Scientist: The target is a DUF4442 domain-containing protein from Gammaproteobacteria.

Target sequence: MKNQLAKIVDKLQSKPKWLRGWLLDFALGSTIKFIGTAGLHCEELTQQRACFLLKNRKKVRNHIGTVHAAATSLVAETASGMVIGMNIPDDKTPVLKTMHIDYVKRSTGNLRAVATIEQAQIEQLHQVEKGDTVISVVVTDEAGVEPVECQMTWAWVPKRRG

Starting minibinder: GKVVPTVTVTKDKDGKVSKIKLISKDLDTGEERTETFDDKDEVEDIDDKEVPKLTRELFKALMNYFGRSKGRARMYDKDGQLTLQIILEDDDN

All structures and binding effects here are computed predictions, not measurements.

The first trial is N64F. Binder N64 hydrogen-bonds to target K159, partly through its backbone. What happens?

Colleague: The ranking barely moves, so the starting sequence remains the working design. F64 keeps the backbone bond and rests against target D90 and K159. That packing may just offset the lost side-chain bond.

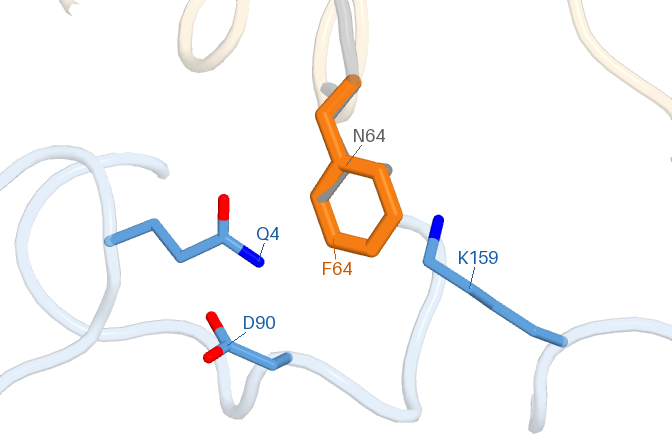
N64F near target Q4, D90 and K159, with the old side chain gray, the new one orange and target residues blue. Each close-up shows one of several predicted models, with close polar atoms joined by dashes; a bond that most other predictions lack is treated as absent in the text.

Scientist: What about E35A+F59E? Binder E35 lies against target W22 and F26, and binder F59 against target F26, A27, S30 and T31.

Colleague: It ranks far worse and is dropped. No reliable binding pose emerges. Putting a charge on that largely nonpolar patch is probably costly, but the two swaps can't be separated.

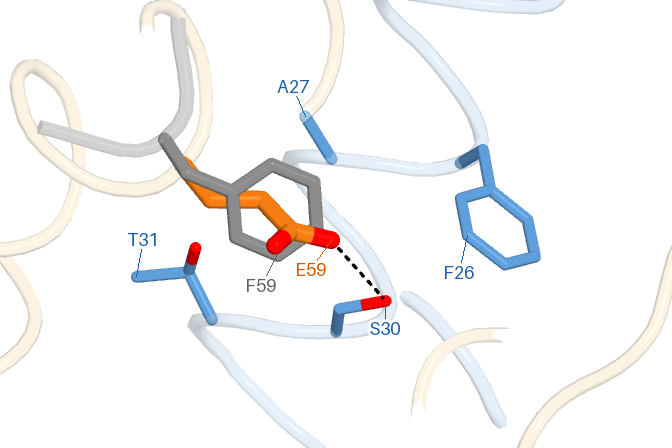
F59E with target F26, A27, S30 and T31.

Scientist: Next is E42L, in the binder's first helix. The glutamate touches target W18 and hydrogen-bonds to it.

Colleague: Predicted affinity rises, and this becomes the working design. L42 still meets W18, without the bond. The pose shifts, bringing binder P5 onto target F26 and S30 and drawing binder I20 and L22 off target W22. A greasy side chain likely suits the indole ring better than a carboxylate, which prefers water.

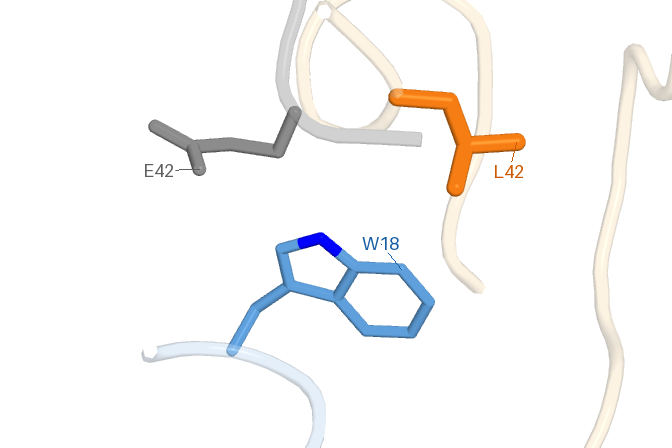
E42L beside target W18.

Scientist: And V7L? That valine, on the binder's first strand, only grazes target F26.

Colleague: Predicted affinity falls sharply, so V7 stays. The leucine reaches target W22, but the binder moves, losing the contacts of its V3 with target K33 and its T55 with target L23. Perhaps the longer side chain fits only by displacing the interface.

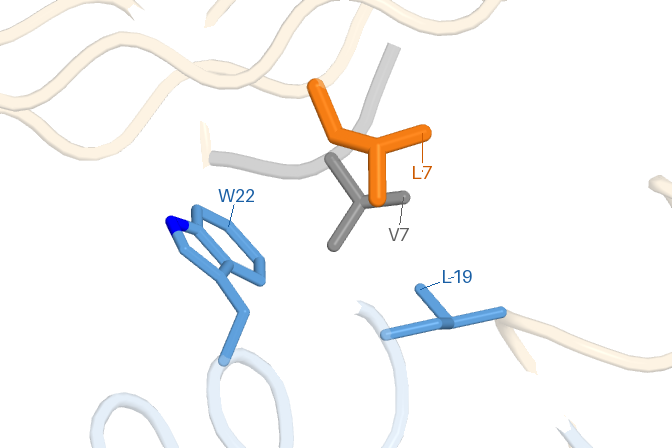
V7L near target L19 and W22, with the old binder laid onto the new pose.

Scientist: How about F59H? In the working design, binder F59 covers target F26, A27 and S30.

Colleague: That ranks worse and isn't kept. Histidine retains F26 and A27 but misses S30, and the pose shifts. A smaller, more polar ring probably covers this patch less well.

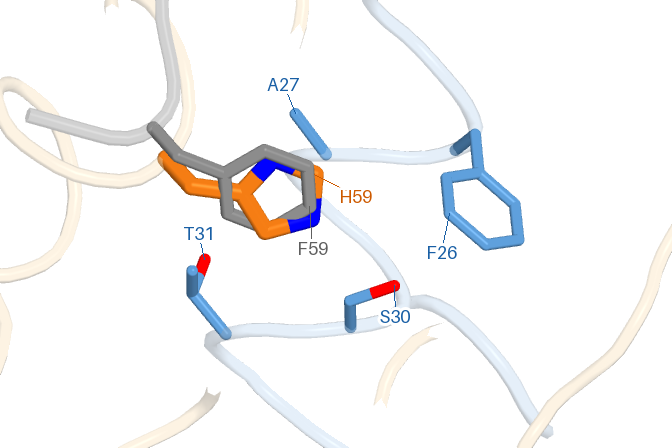
F59H with target F26, A27, S30 and T31.

Scientist: Take E44L+L58V. Binder E44 brushes target P16, while binder L58 sits among target I8, L23, L24 and A27.

Colleague: The pair ranks far worse and is discarded. It yields no dependable pose. I suspect valine, which is shorter and less suited to a helix, underfills that hydrophobic pocket, though E44L could contribute.

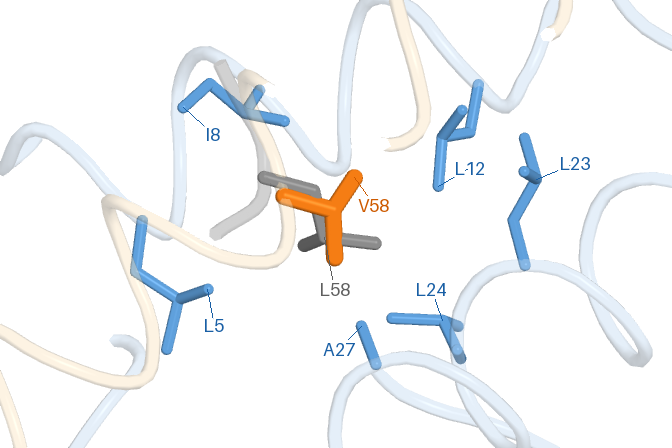
L58V among target L5, I8, L12, L23, L24 and A27.

Scientist: Then L22Q+D26E? Binder L22 touches target F26, and binder D26 forms a salt bridge with target K33.

Colleague: There is a large fall in predicted affinity, and neither swap is kept. Binder Q22 hydrogen-bonds to target W22. Binder E26 pairs with target K59 instead of K33, and binder R33 ends up near target R57. The displaced salt bridge and those neighboring positive charges may hurt, but neither swap is isolated.

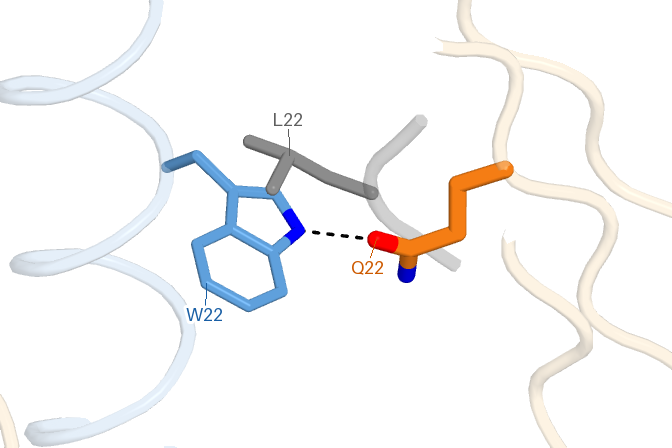
L22Q beside target W22, with the old binder laid onto the new pose.

Scientist: What does I23L+D41T do? Binder I23 just skims target F26, and binder D41 target W18.

Colleague: It ranks about the same, leaving the working design as it is. Binder L23 remains marginal, and T41 has no lasting contact. The pose shifts, returning binder I20 and L22 to target W22 while binder P5 leaves target F26 and S30. Those contacts seem able to trade off at little cost.

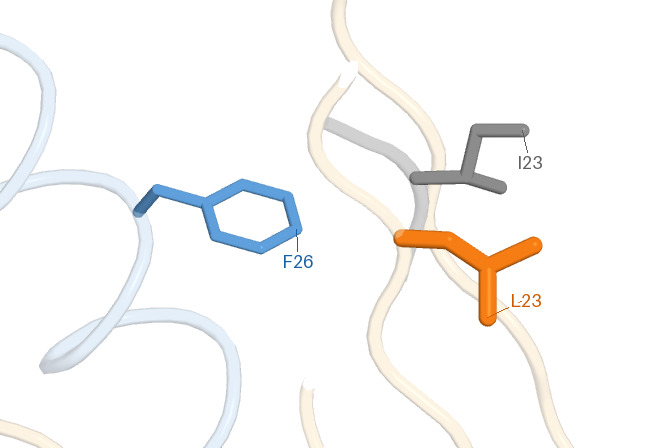
I23L near target F26.

Scientist: Now P5A+F37V. Binder P5 rests on target F26 and S30, and binder F37 on target W18 and W22.

Colleague: This ranks better, and both swaps join E42L in the working design. A5 keeps F26, V37 keeps both tryptophans, and binder I20 and L22 settle onto target W22. Valine favors strands and may leave the tryptophans more room, while removing proline may relax the first strand. Either could be responsible.

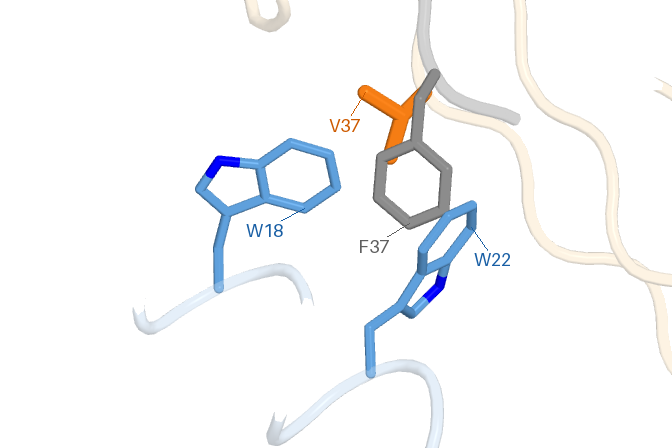
F37V with target W18 and W22.

Scientist: What of L54I+F59Y? Binder L54 contacts target L12 and K15, and binder F59 still covers target F26, A27 and S30.

Colleague: Predicted affinity falls, so both are set aside. I54 keeps the same partners. Y59 hydrogen-bonds to target S30 but loses F26, and binder S24 gives up its own bond to S30. As with histidine, a more polar ring may fit poorly here, although L54I could share the blame.

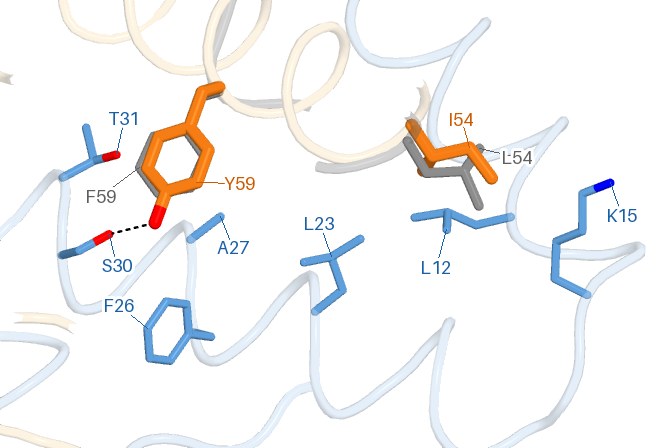
L54I and F59Y with target L12, K15, L23, F26, A27, S30 and T31.

Scientist: Consider Y65F+R68Y. Binder Y65 bonds to the backbone of target G81 and nestles against G81, I84, G85, I88 and P94. Binder R68 bonds to the backbone of target T31.

Colleague: The ranking holds about level, and the working design stays. F65 loses the bond but keeps target G85, I88 and P94. Y68 preserves the bond to T31 and also leans on it. Gains and losses may cancel.

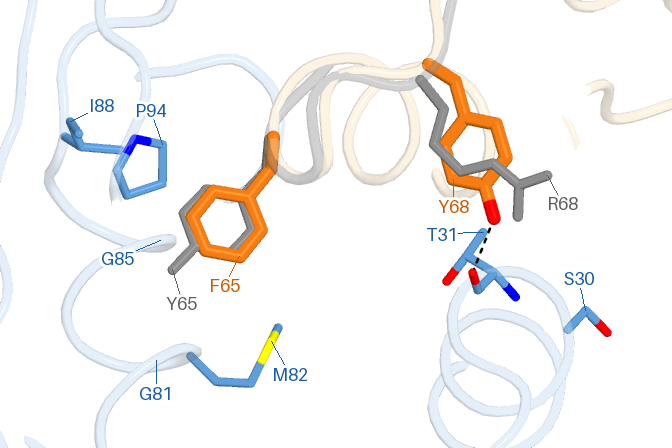
Y65F and R68Y with target S30, T31, G81, M82, G85, I88 and P94.

Scientist: And E31F+V51I? Binder E31 hardly reaches target T37, while binder V51 touches target L19 and L23.

Colleague: Predicted affinity is essentially unchanged, so neither carries forward. F31 finds no consistent partner, and I51 meets the same leucines. The added bulk apparently buries little that matters.

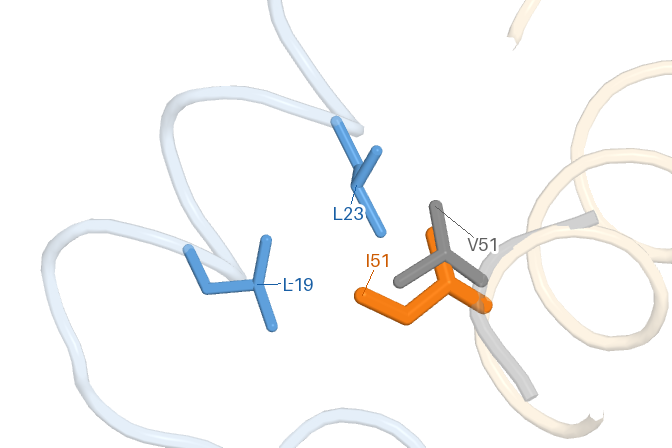
V51I with target L19 and L23.

Scientist: What about V3T? The binder's valine lies against target K33.

Colleague: It ranks much the same, and V3 stays. Threonine only brushes target S30 and K33, which suggests this edge contact contributes little.

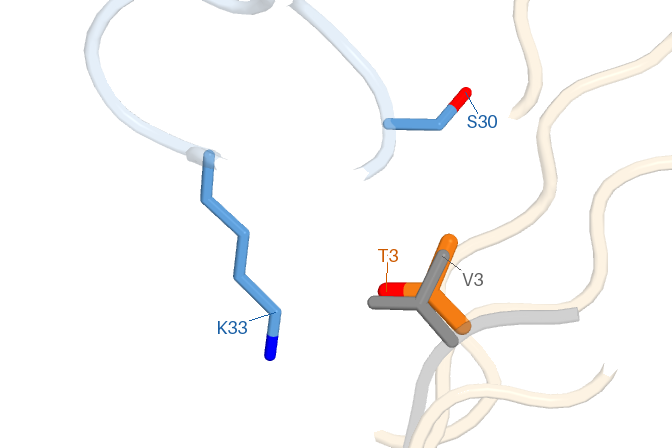
V3T near target S30 and K33.

Scientist: Next, L22R+E35S. Binder L22 now touches target W22, L23 and F26. Binder E35 lies against target W22 and hydrogen-bonds to it.

Colleague: Predicted affinity rises, and both enter the working design. Binder R22 bonds to the backbone of target W22 and lies against W22 and F26. S35 keeps the glutamate's bond and packing, and binder E31 gains a bond to target T37. Arginine's long chain can cover aromatic rings while its tip makes polar contacts, and serine avoids a negative charge beside them. These are plausible reasons, but the credit belongs to the pair.

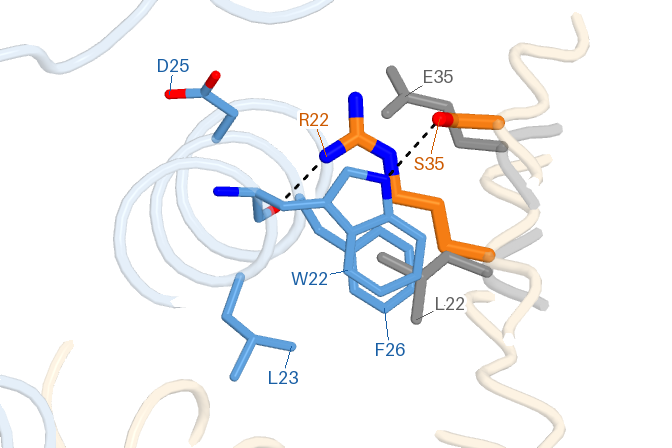
L22R and E35S with target W22, L23, D25 and F26.

Scientist: How does V3T+T6I fare? Binder V3 now touches target S30 and K33, and binder T6 grazes target F26.

Colleague: The ranking shows no real change, so the working design stands. Both new residues barely reach the target, and binder E31 loses its bond to target T37, apparently at little cost.

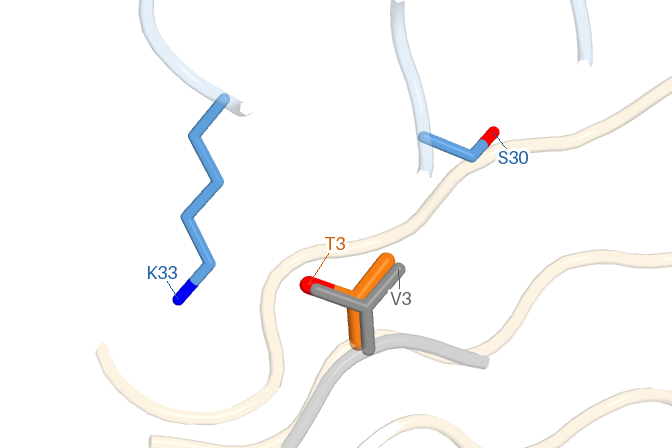
V3T with target S30 and K33.

Scientist: And V3T+K53E? Binder V3 has those same partners, and binder K53 has no regular contact with the target.

Colleague: Predicted affinity stays about where it is, and the pair isn't adopted. T3 again makes only glancing contact. E53 doesn't engage the target either, which probably explains why reversing the charge matters so little.

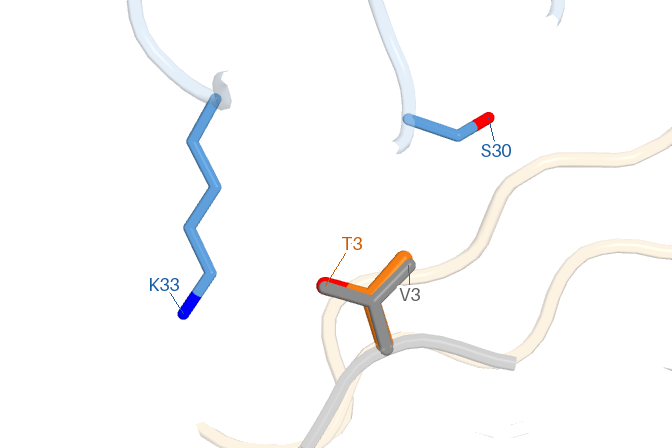
V3T beside target S30 and K33.

Scientist: Which design is best overall?

Colleague: The one carrying P5A+L22R+E35S+F37V+E42L. It ranks far better than the start, and its interface is predicted with confidence.

Its sequence is: GKVVATVTVTKDKDGKVSKIKRISKDLDTGEERTSTVDDKDLVEDIDDKEVPKLTRELFKALMNYFGRSKGRARMYDKDGQLTLQIILEDDDN

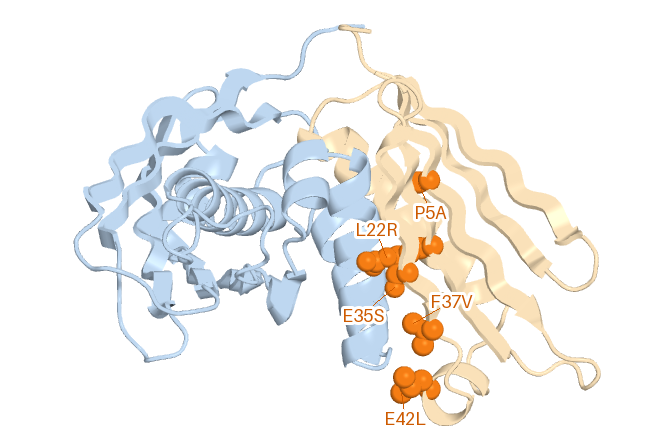
The whole final complex, with the target pale blue, the binder pale orange and side chains that differ from the start as orange spheres.

Scientist: So what does this target want from a binder?

Colleague: The predictions favor a hydrophobic helix face along the target's N-terminal helices. Binder L54, L58, F59, L62 and F66 supply it, covering target L5, I8, L12, L23, L24 and F26 through L28, with T31 and I32 beyond. Phenylalanine at binder 59 is preferred to the more polar alternatives tried, and leucine at 58 looks worth keeping at full length. Binder 65 offers an aromatic ring to target G85, I88 and P94.

Around target W18, W22 and F26, the predictions favor leucine at binder 42, the clearest single gain, along with A5 and V37 together and R22 and S35 together. Salt bridges line the rim, joining binder D26, E50 and E57 to target K33, K15 and K11, respectively.

They disfavor leucine in place of binder V7, polar groups at 59, and the L22Q+D26E combination that redirects the salt bridge. The swaps tried at binder 3, 6, 23, 31, 41, 53 and 64 bring little predicted change, and a new hydrogen bond is no assurance of a gain when nearby packing is lost.